The target was an ABM domain-containing protein from an Actinomycetes bacterium.

Target sequence: MSEPIVFISHHRVKPGKAEELKPLIAEIWSAMKTEKPRTLMNLAYVNEEGTEVAFMHAFADIEAMQLHWQGADERAQQAYEYIEPIRFEIYGAAGEQIVGGMRAEAAGGGATLTLWSEFVGGFLRLAPG

Starting binder sequence: MSEAEKKKEEKEKKILELMEEVKKNPGDEELRDKLREAFYDLYGFPPPLLPYIEKKAREEQKR

Backbone model:
Amino acid sequence: MSEPIVFISHHRVKPGKAEELKPLIAEIWSAMKTEKPRTLMNLAYVNEEGTEVAFMHAFADIEAMQLHWQGADERAQQAYEYIEPIRFEIYGAAGEQIVGGMRAEAAGGGATLTLWSEFVGGFLRLAPG
Amino acid sequence: MSEAEKKKEEKEKKILELMEEVKKNPGDEELRDKLREAFYDLYGFPPPLLPYIEKKAREEQKR
């Protein structure tokens, strides 16, 4: 089994914006189901207080992740009316280009990047075993 | 340091410089496009946080 790559981003929801954010994200995420066929997980959750949103993505390899990142700036254009970046996490070996680019962006945007690069074990299951 | 590593570092430095210029001039489309092109050349994807960085800088200039 290939080691999967997981990306999780955490954003602060601007005060009073959670109810507007939810349908926007639902629409964008729904469109990606057909536009990004190699993305294995594409989830968004708002915390109990409505003050943070987590975006969660999983990929089988670097190429799938790179394809997902195409067009990301255009998708983000609308969302950044409602959210601000806090921290990003990359789990697995995402490669120099993705890691380097996310490092530069986190620094430019005032967010942090944490790398969880050593696989210890586990699995990603697409269907019940 | 190899010649390839020196070129990579120069490109990284240029991207950081362009980011600072974008923050100073958040409405400059030519500068944004230069940053997007340089970023894509080195990293292979468009910079997803660029819209936030521009928006933040624009908001700070209105104060």
């Amino acid at each position: 089994m290939s080691e999967p790559i997981v990306f999780i981003s955490h954003h602060r929801v601007k005060p009073g914006k959670a109810e507007e954010l939810k349908p926007l994200i639902a629409e964008i995420w729904s469109a990606m189901k057909t536009e990004k066929p190699r993305t294995l997980m594409n989830l968004a959750y708002v915390n109990e207080e409505g003050t943070e949103v987590a975006f969660m993505h999983a990929f089988a390899d670097i190429e799938a992740m790179q394809l997902h990142w195409q067009g990301a700036d255009e998708r983000a254009q609308q969302a950044y009316e409602y959210i601000e970046p806090i921290r990003f996490e990359i789990y697995g070996a995402a490669g120099e280009q993705i890691v380097g680019g996310m490092r530069a962006e986190a620094a430019g945007g005032g967010a942090t990047l944490t790398l969880w690069s050593e696989f210890v074990g586990g699995f990603l299951r697409l269907a019940p075993g | 340091m190899s010649e390839a590593e020196k070129k990579k570092e120069e490109k990284e430095k240029k991207i950081l410089e362009l980011m600072e210029e974008v923050k100073k001039n958040p409405g400059d489309e030519e500068l944004r496009d230069k940053l997007r092109e340089a970023f894509y050349d080195l990293y292979g994807f468009p910079p997803p946080l660029l819209p936030y960085i521009e928006k933040k800088a624009r908001e700070e200039q209105k104060r």

Every structure and effect on binding here is a computed estimate, presumably reasonable but never measured.

## Positions 46 and 52

The mutant with P to E at position 46 and Y to L at position 52 was predicted to bind less avidly than the starting design and was dropped. In the binder's loop, P46 had rested on the target's Q70 and D73, and glutamate put a negative charge beside that aspartate. On helix 3, Y52 had covered the target's Y80, E84, P85 and G109, whereas leucine reached only P85. Either repulsion or lost packing could account for the result.

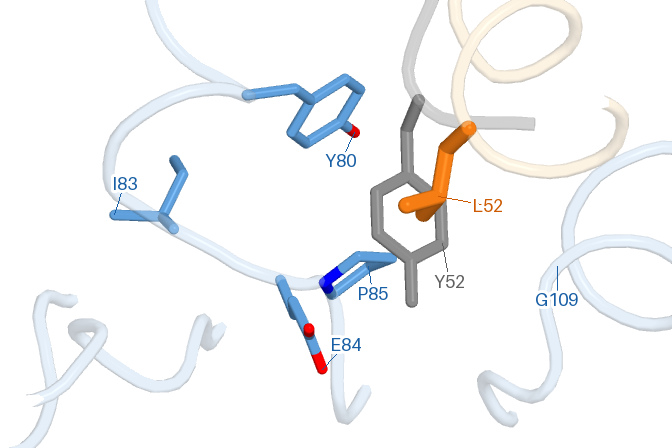
Y to L at position 52 near the target's Y80, E84, P85 and G109, with the old side chain gray, the new one orange and target residues blue. Here and below, any dashes link polar atoms that lie close in one sampled model; some don't hold up in repeat predictions, and the text doesn't count them.

## Position 19

M to I at position 19 was classed as a predicted gain in affinity and was carried forward. On helix 1, methionine had only grazed the target's A104 and G108. Isoleucine settled against A104, as did the binder's nearby L16. A branched, less flexible side chain probably suited this small nonpolar patch.

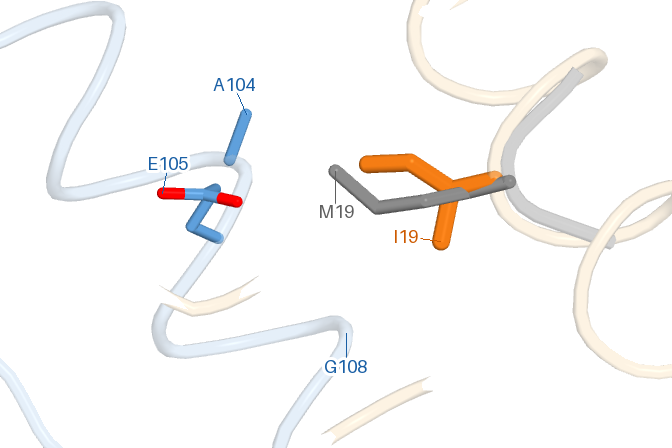
M to I at position 19, with the target's A104, E105 and G108.

## Position 51

For P to S at position 51, computed binding was about level with the best design so far, so proline stayed. It had packed against the target's Q77 from helix 3, and serine kept that contact while hydrogen bonding to D73 and Q77. However, the binder's R36 lost its salt bridge to D73, and its Y40 and G44 lost hydrogen bonds to Q70. Gains and losses may have cancelled.

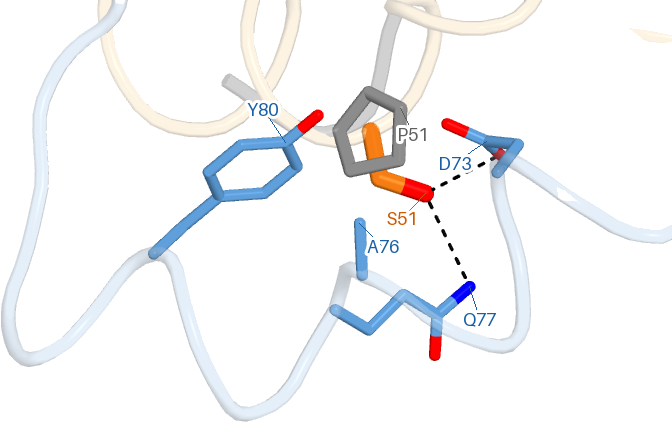
P to S at position 51, with the target's D73, A76, Q77 and Y80.

## Positions 48 and 49

Changing P to E at position 48 and L to A at position 49 hurt predicted binding badly, and neither was kept. The binder's P48 had touched the target's A72 and E105, while L49 packed on F88 and E105 and made a backbone hydrogen bond to the latter. The mutant docked differently, with glutamate close to the like-charged E105 and alanine touching only A72. A buried charge and a shrunken hydrophobic anchor were both plausible causes.

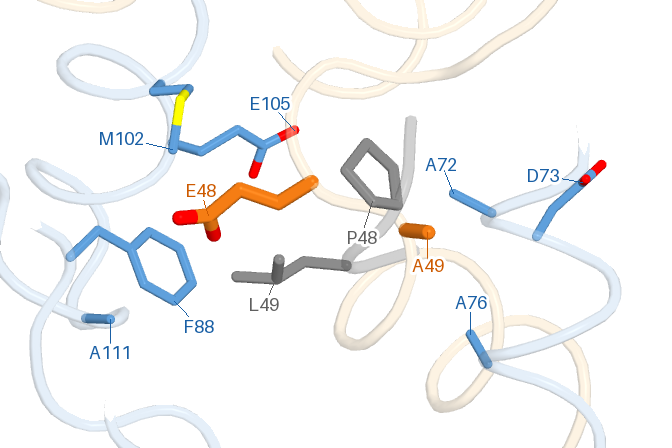
P to E at position 48 and L to A at position 49, with the target's A72, F88, M102 and E105.

## Positions 45 and 51

With F to H at position 45 and P to M at position 51, the modelled verdict was weaker binding, and the pair was discarded. The binder's F45 had lain across the target's W69, I98 and G101, a nonpolar surface where the more polar histidine retained only W69. Methionine hardly reached Q77, which proline had packed against. Both sites lost contact, so neither could be singled out.

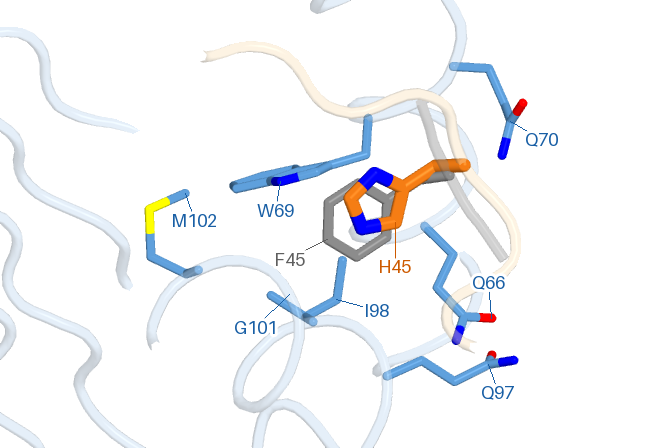
F to H at position 45, with the target's W69, I98, G101 and M102.

## Positions 23 and 42

The mutant with K to R at position 23 and L to Q at position 42 was expected to bind less tightly than the best design so far and was set aside. Arginine on helix 1 reproduced lysine's packing and hydrogen bond to the backbone of the target's G108. On helix 2, position 42 lost its backbone hydrogen bond to the target's Q97. That small difference did not clearly explain the decline.

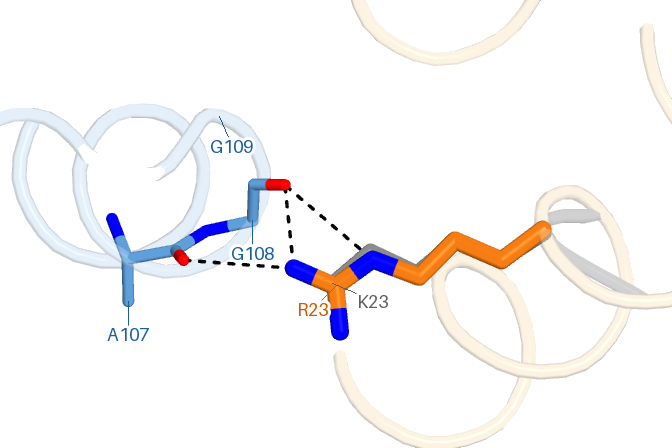
K to R at position 23, with the target's A107, G108 and G109.

## Positions 46 and 51

P to S at position 46 with P to N at position 51 fell into the predicted affinity-enhancing class, and both were kept. Serine stayed against the target's D73 but left Q70, while asparagine added a hydrogen bond to Q77, which proline had only packed against. The binder's L49 picked up the target's Y80, although R36 and Y40 lost their bonds to D73 and Q70. Removing the rigid prolines may have let the loop and helix 3 seat better.

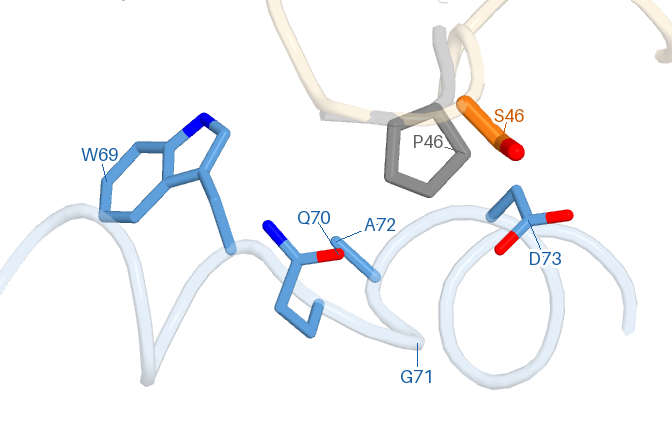
P to S at position 46, with the target's W69, Q70 and D73.

## Positions 48 and 53

For P to F at position 48 with I to M at position 53, the computed call was much weaker binding, and the mutant was rejected. The binder shifted, taking position 48 from the target's A72 and E105 to F88, M102, E105, A106 and A111. On helix 3, isoleucine had sat on the target's G108 and G109, but methionine ended up at Q77. With the whole binder displaced, the contacts could not show which mutation was responsible.

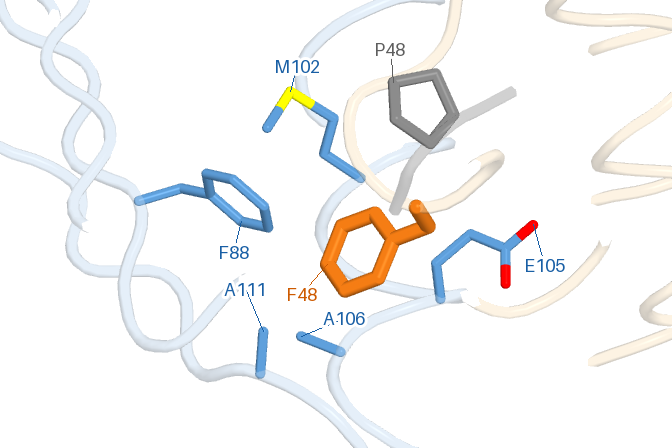
P to F at position 48, with the old binder laid onto the new pose and the target's F88, M102, E105, A106 and A111.

## Positions 46 and 51 again

Changing S to P at position 46 and N to G at position 51 was predicted to hurt binding, so serine and asparagine remained. Proline still touched the target's D73, but glycine gave up both the packing and the hydrogen bond with Q77. The binder's R36 and Y40 regained their bonds to D73 and Q70, evidently without making up the difference.

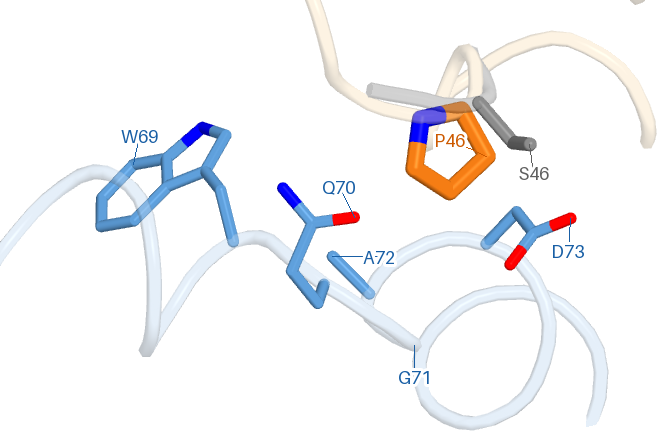
S to P at position 46, with the target's W69, Q70 and D73.

## Position 62

Introducing K to A at position 62 gave no appreciable change in modelled binding, and it was not adopted. Near the end of the binder's helix 3, neither side chain made lasting contact with the target.

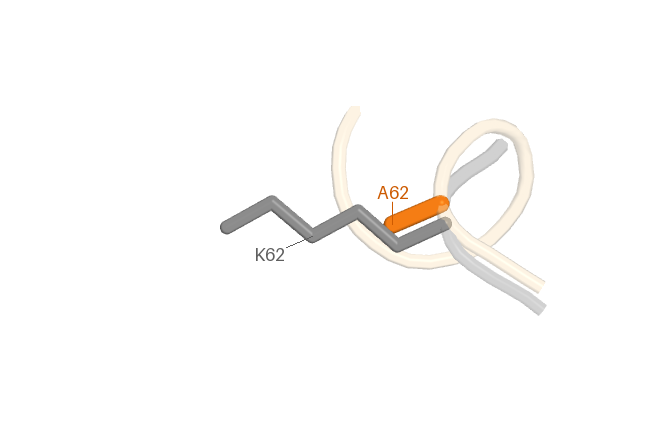
K to A at position 62, with no target residue close enough to draw.

## Positions 8 and 39

The mutant with K to Y at position 8 and F to N at position 39 was predicted to bind far less avidly than the best design so far and was dropped. On helix 1, tyrosine could not replace lysine's salt bridge to the target's E96. On helix 2, phenylalanine had covered the target's G101 and E105, whereas asparagine only brushed E105. New salt bridges from the binder's R36 to D73 and E74 apparently could not offset these losses.

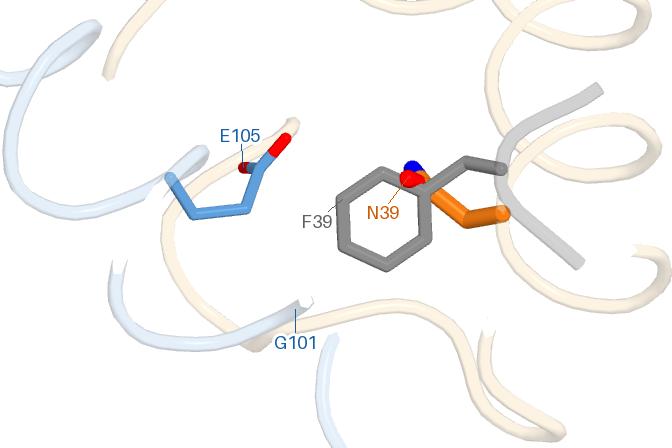
F to N at position 39, with the target's G101 and E105.

## Positions 47 and 52

P to K at position 47 with Y to P at position 52 was classed as a large predicted loss of affinity and was discarded. The binder's P47 had touched the target's E105, and Y52 had spanned Y80, E84, P85 and G109. The mutant could not be placed reliably, leaving its contacts unknown. Proline removed a broad aromatic surface and may also have distorted helix 3.

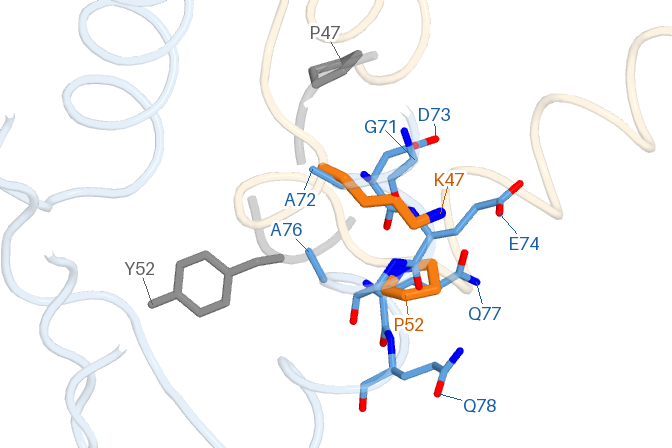
P to K at position 47 and Y to P at position 52, laid onto the earlier design's pose, with the target's stretch from G71 to Q78.

## Positions 12 and 48

For E to S at position 12 with P to F at position 48, computed binding improved, and both were carried forward. Position 12, on helix 1, had no persistent target contact before or after. Proline had touched just the target's A72 and E105, but phenylalanine also reached W69, D73, A76, F88 and M102 and made a backbone hydrogen bond to E105. Filling this largely hydrophobic pocket was the likely benefit, though it was not tested alone. The same ring had fared badly alongside M53, which cast suspicion on that methionine.

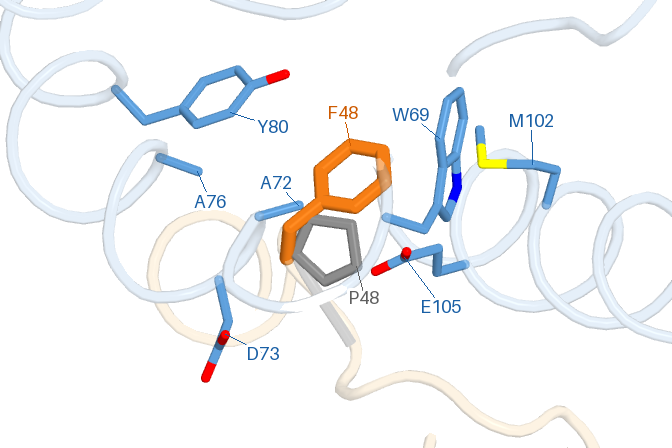
P to F at position 48, with the target's W69, A72, D73, A76, M102 and E105.

## Positions 42 and 55

Changing L to E at position 42 and K to R at position 55 reduced predicted binding, and neither was retained. Position 42 again lost its backbone hydrogen bond to the target's Q97. On helix 3, lysine had formed a salt bridge with the target's E81. Arginine instead bonded to the backbone of Y80 and approached the target's positively charged K14, probably a poor exchange.

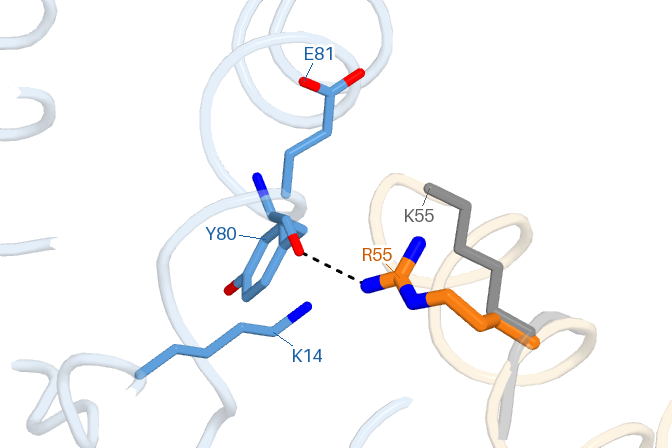
K to R at position 55, with the target's K14, Y80 and E81.

## Position 46

With S to P at position 46 introduced alone, the modelled verdict was impaired binding, so serine stayed. Serine had rested on the target's D73, whereas proline lay against W69 and Q70. The binder's G44 lost its hydrogen bond to Q70, and F48 drew away from D73 and A76. Proline's constrained backbone seemed to keep the loop from seating fully.

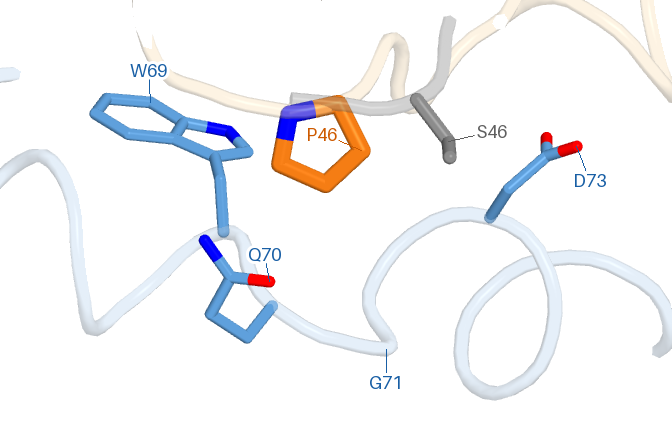
S to P at position 46, with the target's W69, Q70 and D73.

## Position 8

The K to F mutant at position 8 was expected to bind much more weakly than the best design so far and was rejected. Phenylalanine could not form lysine's salt bridge to the target's E96, and no dependable binding arrangement emerged. Together with the earlier tyrosine, this suggested that the charge pair helped hold helix 1 in place.

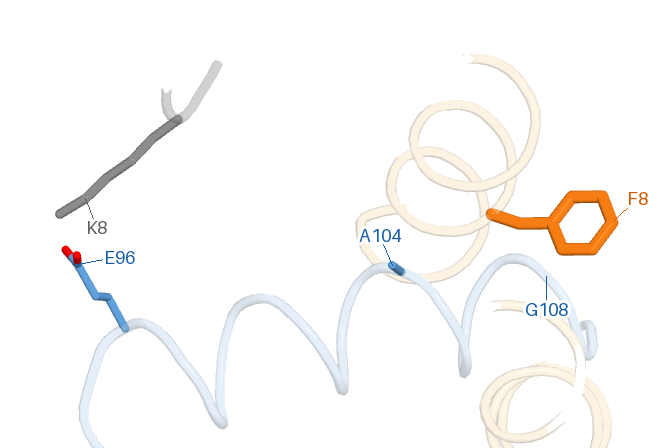
K to F at position 8, laid onto the earlier design's pose, with the target's E96, A104 and G108.

## Positions 28 and 42

D to S at position 28 with L to A at position 42 was classed as roughly neutral for predicted affinity and was not adopted. Loop position 28 stayed clear of the target. Alanine lost the backbone hydrogen bond to the target's Q97, while the binder's K8 and F45 gained packing on E96 and I98. That bond therefore looked dispensable, and its loss alone was unlikely to explain the earlier declines with glutamine and glutamate.

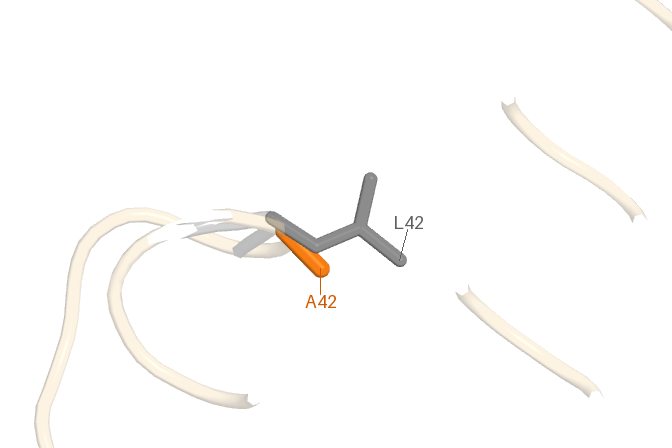
L to A at position 42, with no target residue close enough to draw.

## Positions 9 and 53

For E to I at position 9 with I to M at position 53, the computed call was a steep loss of binding, and the pair was dropped. The binder's E9 had made no regular target contact, while I53 had packed on the target's G108 and G109. The mutant's placement was too uncertain to interpret. Both mutants carrying M53 had fared badly, hinting that this glycine surface needed isoleucine's compact shape, although methionine was never tried alone.

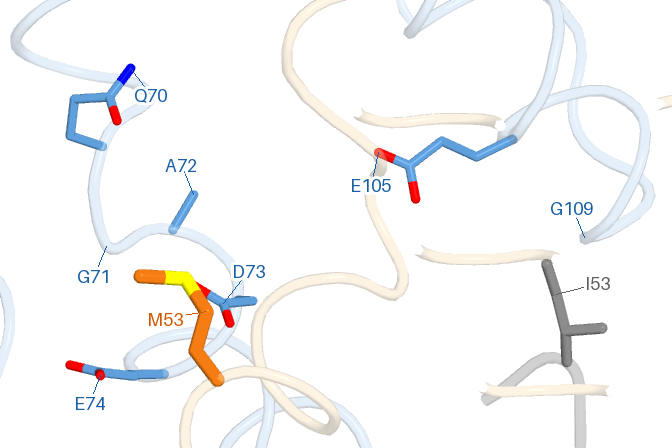
I to M at position 53, laid onto the earlier design's pose, with the target's Q70 to E74, E105 and G109.

## The final design

The best design overall carried E to S at position 12, M to I at position 19, P to S at position 46, P to F at position 48 and P to N at position 51. It was predicted to bind far better than the start, with a confidently modelled interface.

Final binder sequence: MSEAEKKKEEKSKKILELIEEVKKNPGDEELRDKLREAFYDLYGFSPFLLNYIEKKAREEQKR

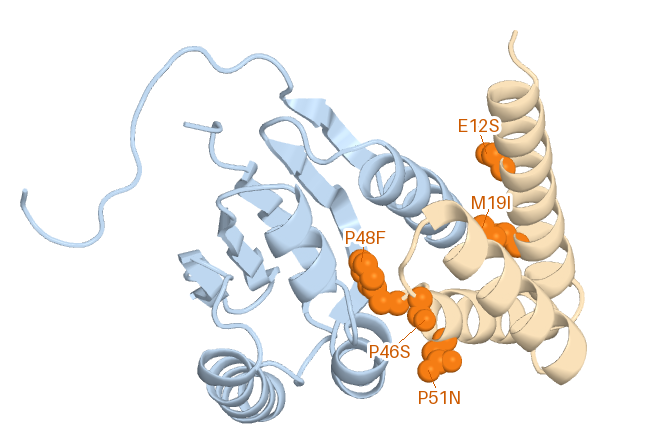
The final complex, with the target pale blue, the binder pale orange and the side chains that differ from the start as orange spheres.

The predictions favored a hydrophobic center, with the binder's F48 in the pocket lined by the target's W69, A72, A76, F88 and M102, and L49 beside it on Y80, P85 and F88. Aromatic rings at binder positions 39, 43 and 45 covered the target helix around G101, and Y52 spanned the surface from Y80 to G109. Isoleucine appeared to suit position 19, against the target's A104, and position 53, against G108 and G109. At the edges, the predictions favored the binder's K8 and K55, paired with the target's E96 and E81, and serine over proline at position 46. Asparagine at position 51 was plausible, though its contribution was not isolated.

They disfavored aromatic residues at position 8 and, less certainly because these mutations came in pairs, acidic residues facing the target's D73 or E105, smaller or more polar replacements at positions 39, 45, 49 and 52, methionine at position 53 and arginine at position 55.